Designing a minibinder against a hemerythrin domain protein

The target is a hemerythrin HHE cation binding domain-containing protein from the Terrabacteria group.

Target sequence: MTAQNSPATASDPWEMALIHRLIRRGFEQASAHVLAVGAATRAGAVAAYIGFHLDGLHAHHSSEDELIWPALRERAQLSTALISRMEEQHAGVHDAIETTRRELSVWTANPTTEASRSLAADLATIVDRLAEHLAEEEREVVPLIAAHISQAEWDHLGEVAFSKFTPQQRFTAMGELLEAARPDEAARMLAGLPAPVRVIWRLVGRRQYQRFMNSVRGA

Starting binder: MSDDDFTFNPGTPERQQEFLRQVAAKAVEGLSPEERREIARLLREADSFDDALERLADAVERYKAAR

Predicted complex (target, then binder):
Amino acid sequence: MTAQNSPATASDPWEMALIHRLIRRGFEQASAHVLAVGAATRAGAVAAYIGFHLDGLHAHHSSEDELIWPALRERAQLSTALISRMEEQHAGVHDAIETTRRELSVWTANPTTEASRSLAADLATIVDRLAEHLAEEEREVVPLIAAHISQAEWDHLGEVAFSKFTPQQRFTAMGELLEAARPDEAARMLAGLPAPVRVIWRLVGRRQYQRFMNSVRGA
Amino acid sequence: MSDDDFTFNPGTPERQQEFLRQVAAKAVEGLSPEERREIARLLREADSFDDALERLADAVERYKAAR
Repeated sequence: MTAQNSPATASDPWEMALIHRLIRRGFEQASAHVLAVGAATRAGAVAAYIGFHLDGLHAHHSSEDELIWPALRERAQLSTALISRMEEQHAGVHDAIETTRRELSVWTANPTTEASRSLAADLATIVDRLAEHLAEEEREVVPLIAAHISQAEWDHLGEVAFSKFTPQQRFTAMGELLEAARPDEAARMLAGLPAPVRVIWRLVGRRQYQRFMNSVRGA
Repeated sequence: MSDDDFTFNPGTPERQQEFLRQVAAKAVEGLSPEERREIARLLREADSFDDALERLADAVERYKAAR
């Protein structure tokens, strides 16, 4: 089938795969940081890293629940059961996020080996619940987004999700996105930034992200 | 830089000049007086706000890479 014979698409949601890779990588890295030698001495930085990924996952799902799912229910009515399943899966992930936030607070106050194992188990639960959810979303929902959600609406979703981060977390978000990106994705993402944002990243944000990650890793 | 700078959208020439001044002041920290003078020249020669920003970033990255 040539492009001329393909159904018209409303958007190119190429970022979904990148965001999902960031999420998978982030929670796997978080578990590794909690269990790493010296994690207790770096507990503040490790906790900030975990908090960023908990906040990011919540923001990602909230933006979909608030902006995308209602539009898909209206515009892709034959897929309502799929959208309801996605919402239910988000609720399960949210419960795991809330459990992990409580355990993170406990671990931060007293980062014993036992607390580290408990927190790593909570992070693993998030990973387990995400595995089927993200795969099904990529397979079944992304095509619906491409068909029914305009490019402007898709771009707005990203702005809303990003707006939920603190300013410091926005530098972390940029760095984590670039770490998860394939080279072509990184180039595409950077090329799409307004020059002021790209320059702030190049001159300030990248160094701040590297310093933060050094504090997390113990370098 | 303020919390608003990462989402900054400076529409007016006055706001653009102020943004450029703030970013440049931060970016040139640690550079020599000679390097700072060259950057000032590059910014004066820029064709637009976006060109000035790109020149600033390129020059600063060059000078810091040489360390």

Every structure and outcome here is a model's prediction, and none has been measured in an experiment.

Mutant 1. We begin with Asp3Glu/Asp4Phe/Ala57Val/Lys64Arg in the binder. Asp3 touches target Pro167, while Asp4 has no regular partner. In the binder's third helix, Ala57 meets target Val199, Arg202 and Leu203, and Lys64 sits near the like-charged target Arg207. By the model, this mutant is more likely to bind, and it becomes the parent sequence. The binder shifts, and Phe4 settles among target Arg170, Phe171, Met174, Val197, Ile200 and Trp201. Arg64 lies against target Leu203 and Arg207 and hydrogen-bonds to the Leu203 backbone. Val57 keeps Val199 and Leu203, and Glu3 only grazes target Ile200. The added burial and hydrogen bond plausibly outweigh the salt bridges lost by binder Glu54, though no substitution is tested alone.

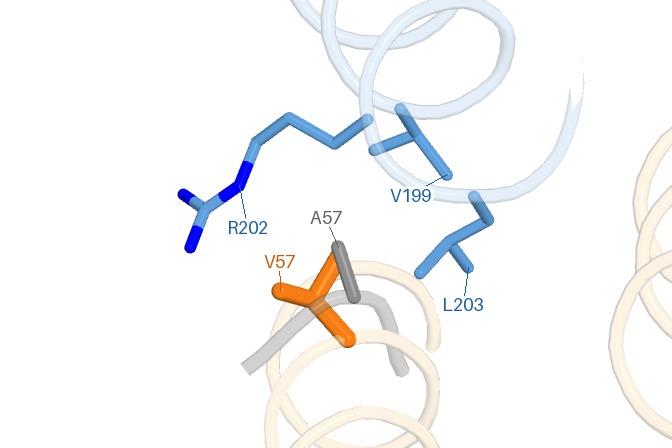
Ala57Val beside target Val199, Arg202 and Leu203, with the old side chain gray, the new one orange and target residues blue. Here and below, any dashes link polar atoms that lie close in one sampled model; some don't hold up in repeat predictions, and the text doesn't count them.

Mutant 2. Gly11Lys/Leu31Phe changes two loop residues that have no lasting contact with the target. The model rates binding more likely, so both substitutions are carried forward. Neither new side chain engages the target, but the pose moves: binder Phe8 reaches target Phe171 and Ile200, and binder Asn9 reaches target Pro194. The effect may be indirect, through the shape of the loops.

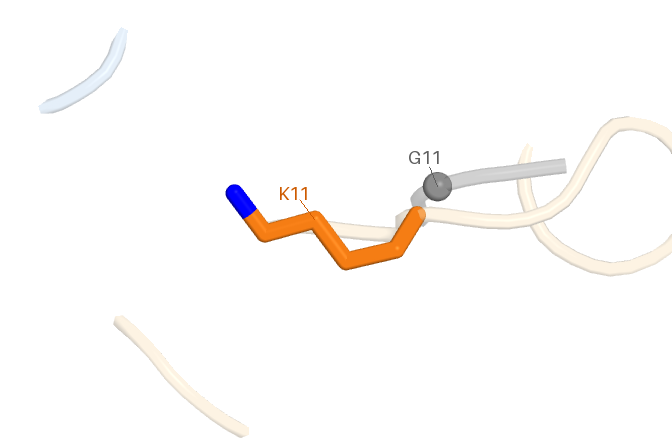
Gly11Lys, with no target residue near enough to draw.

Mutant 3. Next comes Phe4Gly/Asn9Phe/Phe49Tyr/Val57Ala. In the parent, these residues touch target Phe171, Pro194, Pro196 and the Val199/Arg202/Leu203 patch, respectively. The result is far less likely to bind, by the model. Phe9 spreads over target Pro194, Pro196 and Val197, and Ala57 keeps its patch, but Gly4 disengages and Tyr49 only brushes Pro196. Binder Phe8 also leaves target Phe171 as the pose shifts. Salt bridges gained by binder Glu54 and Asp58 apparently cannot replace this nonpolar contact.

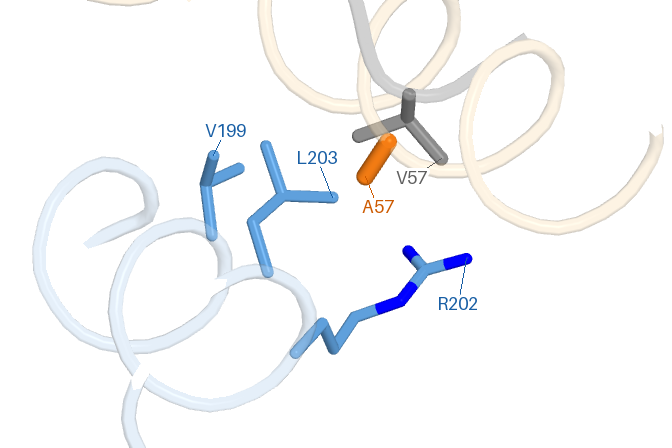
Val57Ala beside target Val199, Arg202 and Leu203.

Mutant 4. Now consider Phe4Lys/Phe6Arg/Phe19Leu/Leu53Asn. Phe4 touches target Phe171, and Phe6 has no stable partner. Phe19, in the first helix, covers target Pro196 and Ile200, while Leu53, in the third, covers Ala195, Pro196 and Val199. The model finds binding much less likely and cannot place the binder reliably. Putting smaller or polar groups against a greasy surface is a plausible cause, but we cannot single out one substitution.

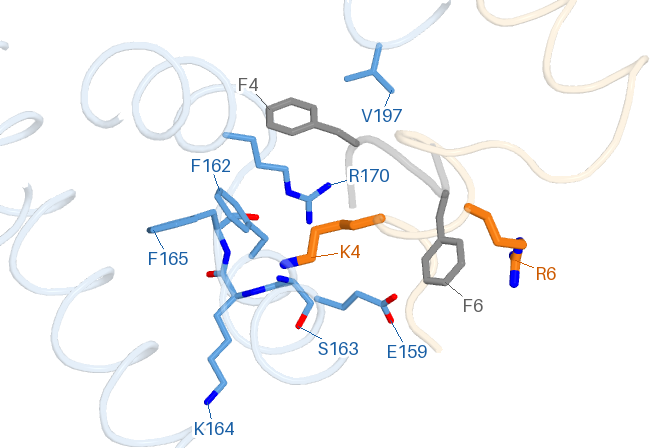
Phe4Lys/Phe6Arg laid onto the parent's pose, near target residues including Phe162, Phe165, Arg170 and Val197.

Mutant 5. Phe4Asp/Phe19Glu/Arg36Tyr/Val57Arg alters the residues facing target Phe171, Pro196/Ile200 and Val199/Arg202/Leu203, plus Arg36, which lacks a consistent contact. The modelled likelihood of binding drops sharply, and no dependable pose emerges. Charges are costly to bury against nonpolar residues, and Arg57 might also repel target Arg202.

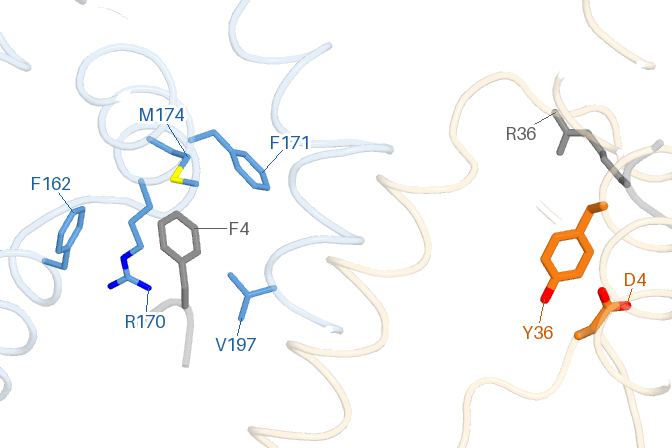
Phe4Asp/Arg36Tyr laid onto the parent's pose, with target Phe162, Arg170, Phe171, Met174 and Val197.

Mutant 6. Asp50Glu/Val57Asp falls within the third helix. Asp50 has no persistent partner, and Val57 rests against target Val199, Arg202 and Leu203. This pair is more likely to bind, by the model, and gives us a new parent sequence. Asp57 stays against Val199 and forms a salt bridge with Arg202, while Glu50 remains unengaged. Binder Phe4 loses target Phe171 and now touches Pro167. The salt bridge is the likeliest explanation, since position 57 lies where nonpolar surface meets a positive charge.

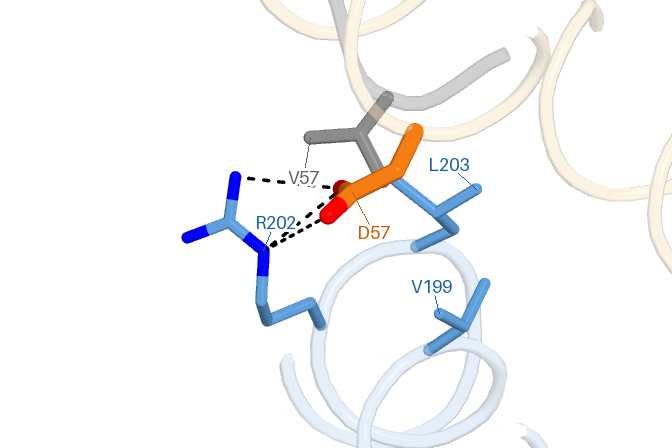
Val57Asp beside target Val199, Arg202 and Leu203.

Mutant 7. We turn to Phe6Arg/Val23Gln/Glu29Arg/Glu61Asp. Phe6 has no regular contact, Val23 touches target Ile200, Glu29 skims target Arg207 and Arg211, and Glu61 forms a salt bridge with target Arg202. Binding is far less likely, by the model, which offers no trustworthy placement. A polar group against Ile200, extra positive charge near arginines and a shorter reach toward Arg202 could all contribute.

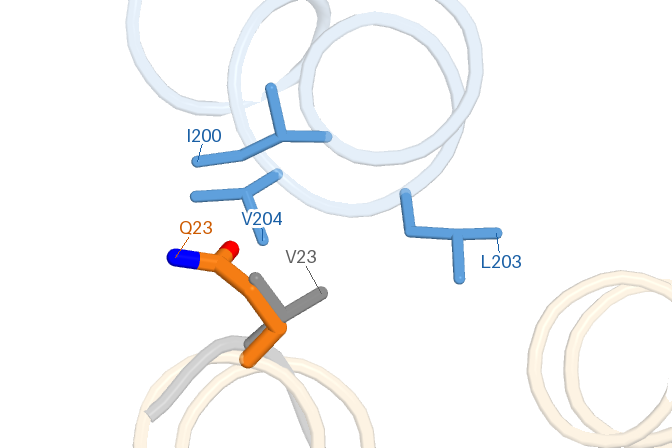
Val23Gln laid onto the parent's pose, with target Ile200, Leu203 and Val204.

Mutant 8. In Phe19Val/Glu61Tyr, we replace the ring over target Pro196 and Ile200 and an acid paired with target Arg202. The model makes this mutant much less likely to bind. Val19 scarcely reaches Ile200, Tyr61 finds no partner, and binder Arg64 loses its hydrogen bond. Valine is probably too small for the ring's place, and tyrosine cannot supply a salt bridge.

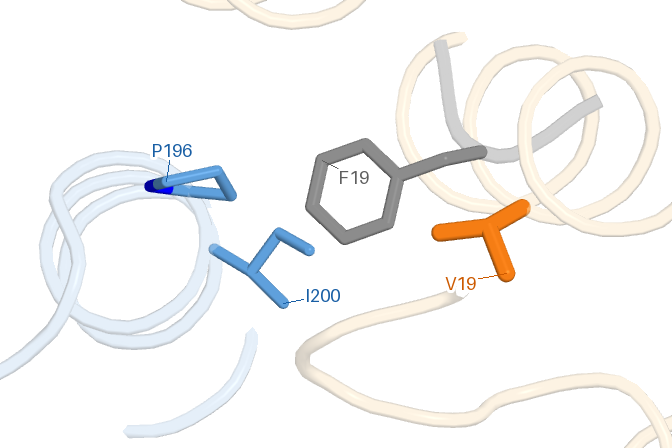
Phe19Val with target Pro196 and Ile200.

Mutant 9. The substitutions are Phe6Tyr/Asn9Val/Pro10Thr/Asp57Ser. Phe6 is unengaged, Asn9 and Pro10 touch target Pro194 and Pro196, and Asp57 meets target Val199 and Arg202. Here the model puts the likelihood of binding far below the parent's. In a shifted pose, Tyr6 takes up target Phe171 and Ile200, while binder Phe8 loses Arg170 and Phe171. Thr10 keeps Pro196, Val9 merely grazes it, and Ser57 hydrogen-bonds to Arg202. The rearranged loop and the missing charge pair may both matter.

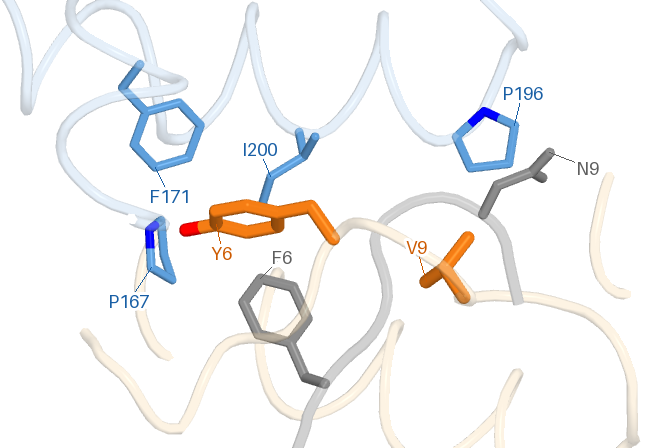
Phe6Tyr/Asn9Val with target Pro167, Phe171, Pro196 and Ile200, the old binder laid onto the new pose.

Mutant 10. Phe4Trp/Phe8Tyr exchanges two aromatic residues in the N-terminal loop. Phe4 touches target Pro167, and Phe8 sits among target Arg170, Phe171 and Ile200. The mutant is less likely to bind, by the model. Trp4 reaches Ile200, but Tyr8 leaves its site and only brushes target Pro196 and Val197. Its hydroxyl may suit that site poorly, or the bulkier tryptophan may displace it.

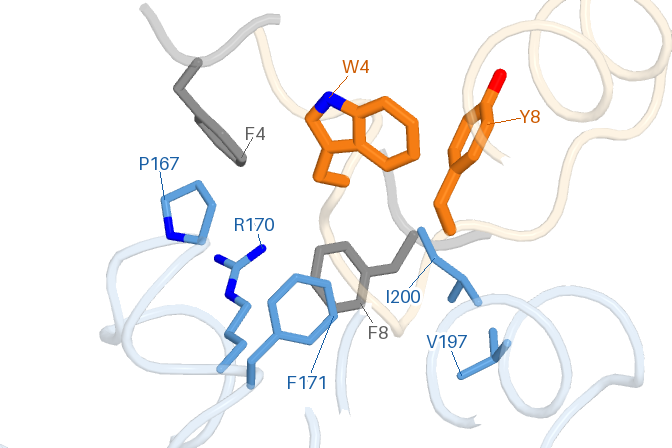
Phe4Trp/Phe8Tyr with target Pro167, Arg170, Phe171, Val197 and Ile200.

Mutant 11. Next is Glu29Tyr/Arg64Met. Glu29 lightly touches target Arg207 and Arg211, while Arg64 lies against target Leu203 and Arg207 and hydrogen-bonds to the Leu203 backbone. The model judges binding less likely. Tyr29 has no stable contact, and Met64 just skims Arg207. Methionine's side chain cannot donate the hydrogen bond, which may be worth more than relief from the neighboring like charge.

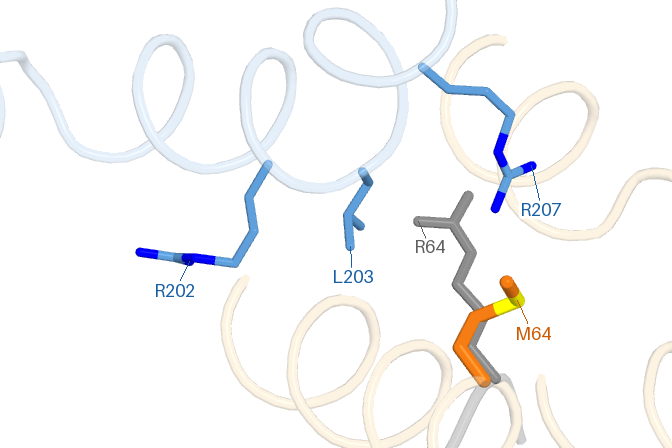
Arg64Met beside target Arg202, Leu203 and Arg207.

Mutant 12. Phe4Lys/Leu56Ile changes residues touching target Pro167 and Leu203, respectively. By the model, the likelihood of binding falls steeply. Lys4 makes no lasting contact, and Ile56 hardly reaches Leu203. Losing the ring may be costly, and isoleucine, branched close to the backbone, may fit this helix less well than leucine.

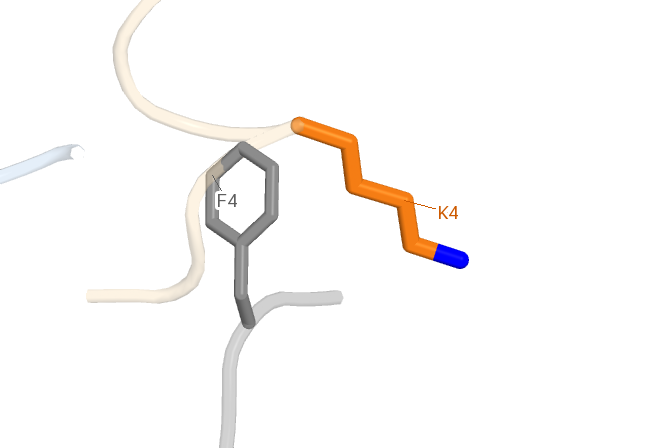
Phe4Lys, with the old binder laid onto the new pose and no target residue near enough to draw.

Mutant 13. Now take Phe4Trp/Phe8Ile/Phe49Met/Asp57Glu. The old residues meet target Pro167, Arg170/Phe171/Ile200, Pro196 and Val199/Arg202, in that order. This combination is far less likely to bind, by the model. Glu57 keeps the salt bridge and Trp4 reaches Phe171 and Ile200, but Ile8 disengages and Met49 only grazes Pro196. Binder Pro10 loses Pro196 as well. A salt bridge seemingly cannot make up for these lost nonpolar contacts.

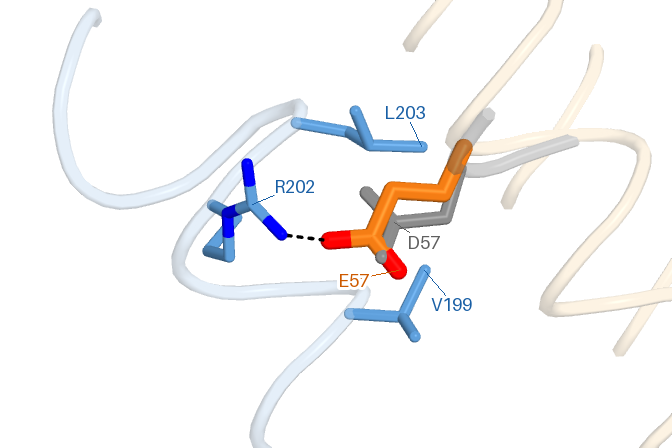
Asp57Glu beside target Val199, Arg202 and Leu203.

Mutant 14. Ala27Met/Val60Asn alters two residues that touch target Leu203 from the first and third helices. The model considers binding much less likely. Both new side chains still touch Leu203, but binder Leu56 loses it, and binder Arg64 loses its hydrogen bond. Crowding by methionine or the polarity of asparagine may disturb the fit around this leucine.

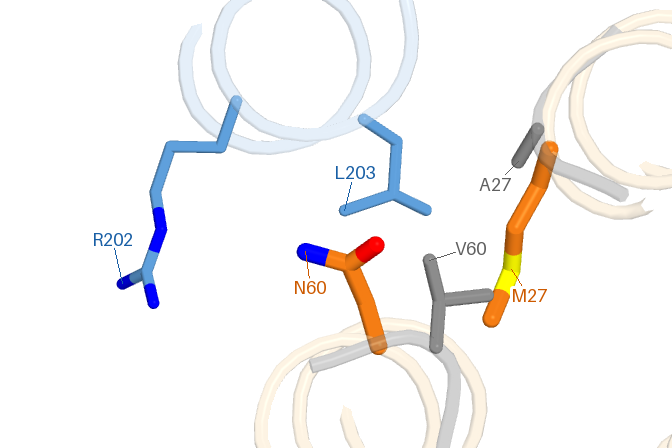
Ala27Met/Val60Asn with target Arg202 and Leu203.

Mutant 15. With Ala27Leu/Phe49Tyr, we enlarge the residue facing target Leu203 and add a hydroxyl to the ring on target Pro196. Binding comes out far less likely, and the model settles on no reliable pose. As with methionine, position 27 may lack room, though Tyr49 also appeared in an earlier mutant that fared poorly.

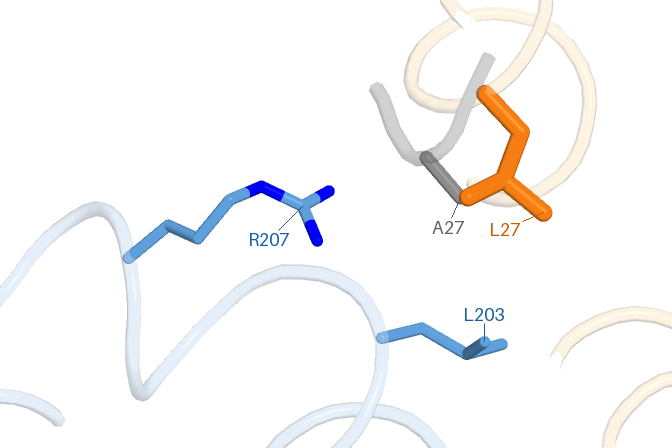
Ala27Leu laid onto the parent's pose, with target Leu203 and Arg207.

The best design is mutant 6, which carries Asp3Glu/Asp4Phe/Gly11Lys/Leu31Phe/Asp50Glu/Ala57Asp/Lys64Arg relative to the start. By the model, it is far more likely to bind than the starting binder, and its interface is predicted with confidence.

Final binder: MSEFDFTFNPKTPERQQEFLRQVAAKAVEGFSPEERREIARLLREADSFEDALERLDDAVERYRAAR

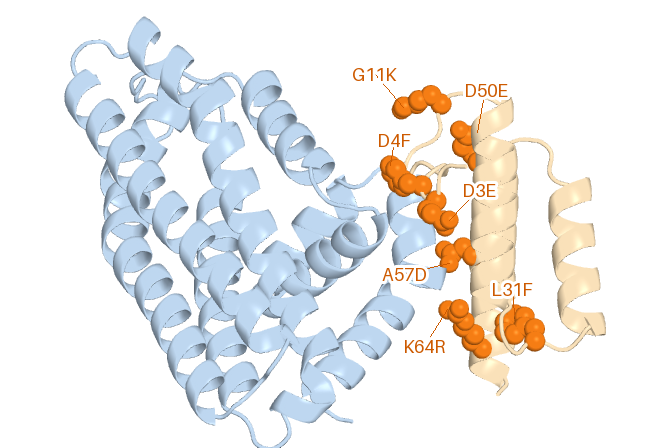
The final complex, with the target pale blue, the binder pale orange and side chains that differ from the start as orange spheres.

So what does this target want? The predictions favor close nonpolar cover of its helix from Ala195 to Val204. Binder Phe19, Phe49, Leu53 and Pro10 gather around target Pro196, and binder Val23 meets target Ile200. A small Ala27, with Leu56 and Val60, surrounds target Leu203. In the binder's loop, phenylalanine is favored at position 8, against target Arg170, Phe171 and Ile200, and at position 4, against target Pro167.

At the edge, the predictions favor Asp57 and Glu61 paired with target Arg202, and Arg64 donating a hydrogen bond to the backbone of target Leu203. They disfavor designs that shrink the contacting rings, put polar groups in the nonpolar center, add bulk at position 27 or give up those edge interactions. Because the substitutions always came in groups, these preferences for individual positions remain inferences.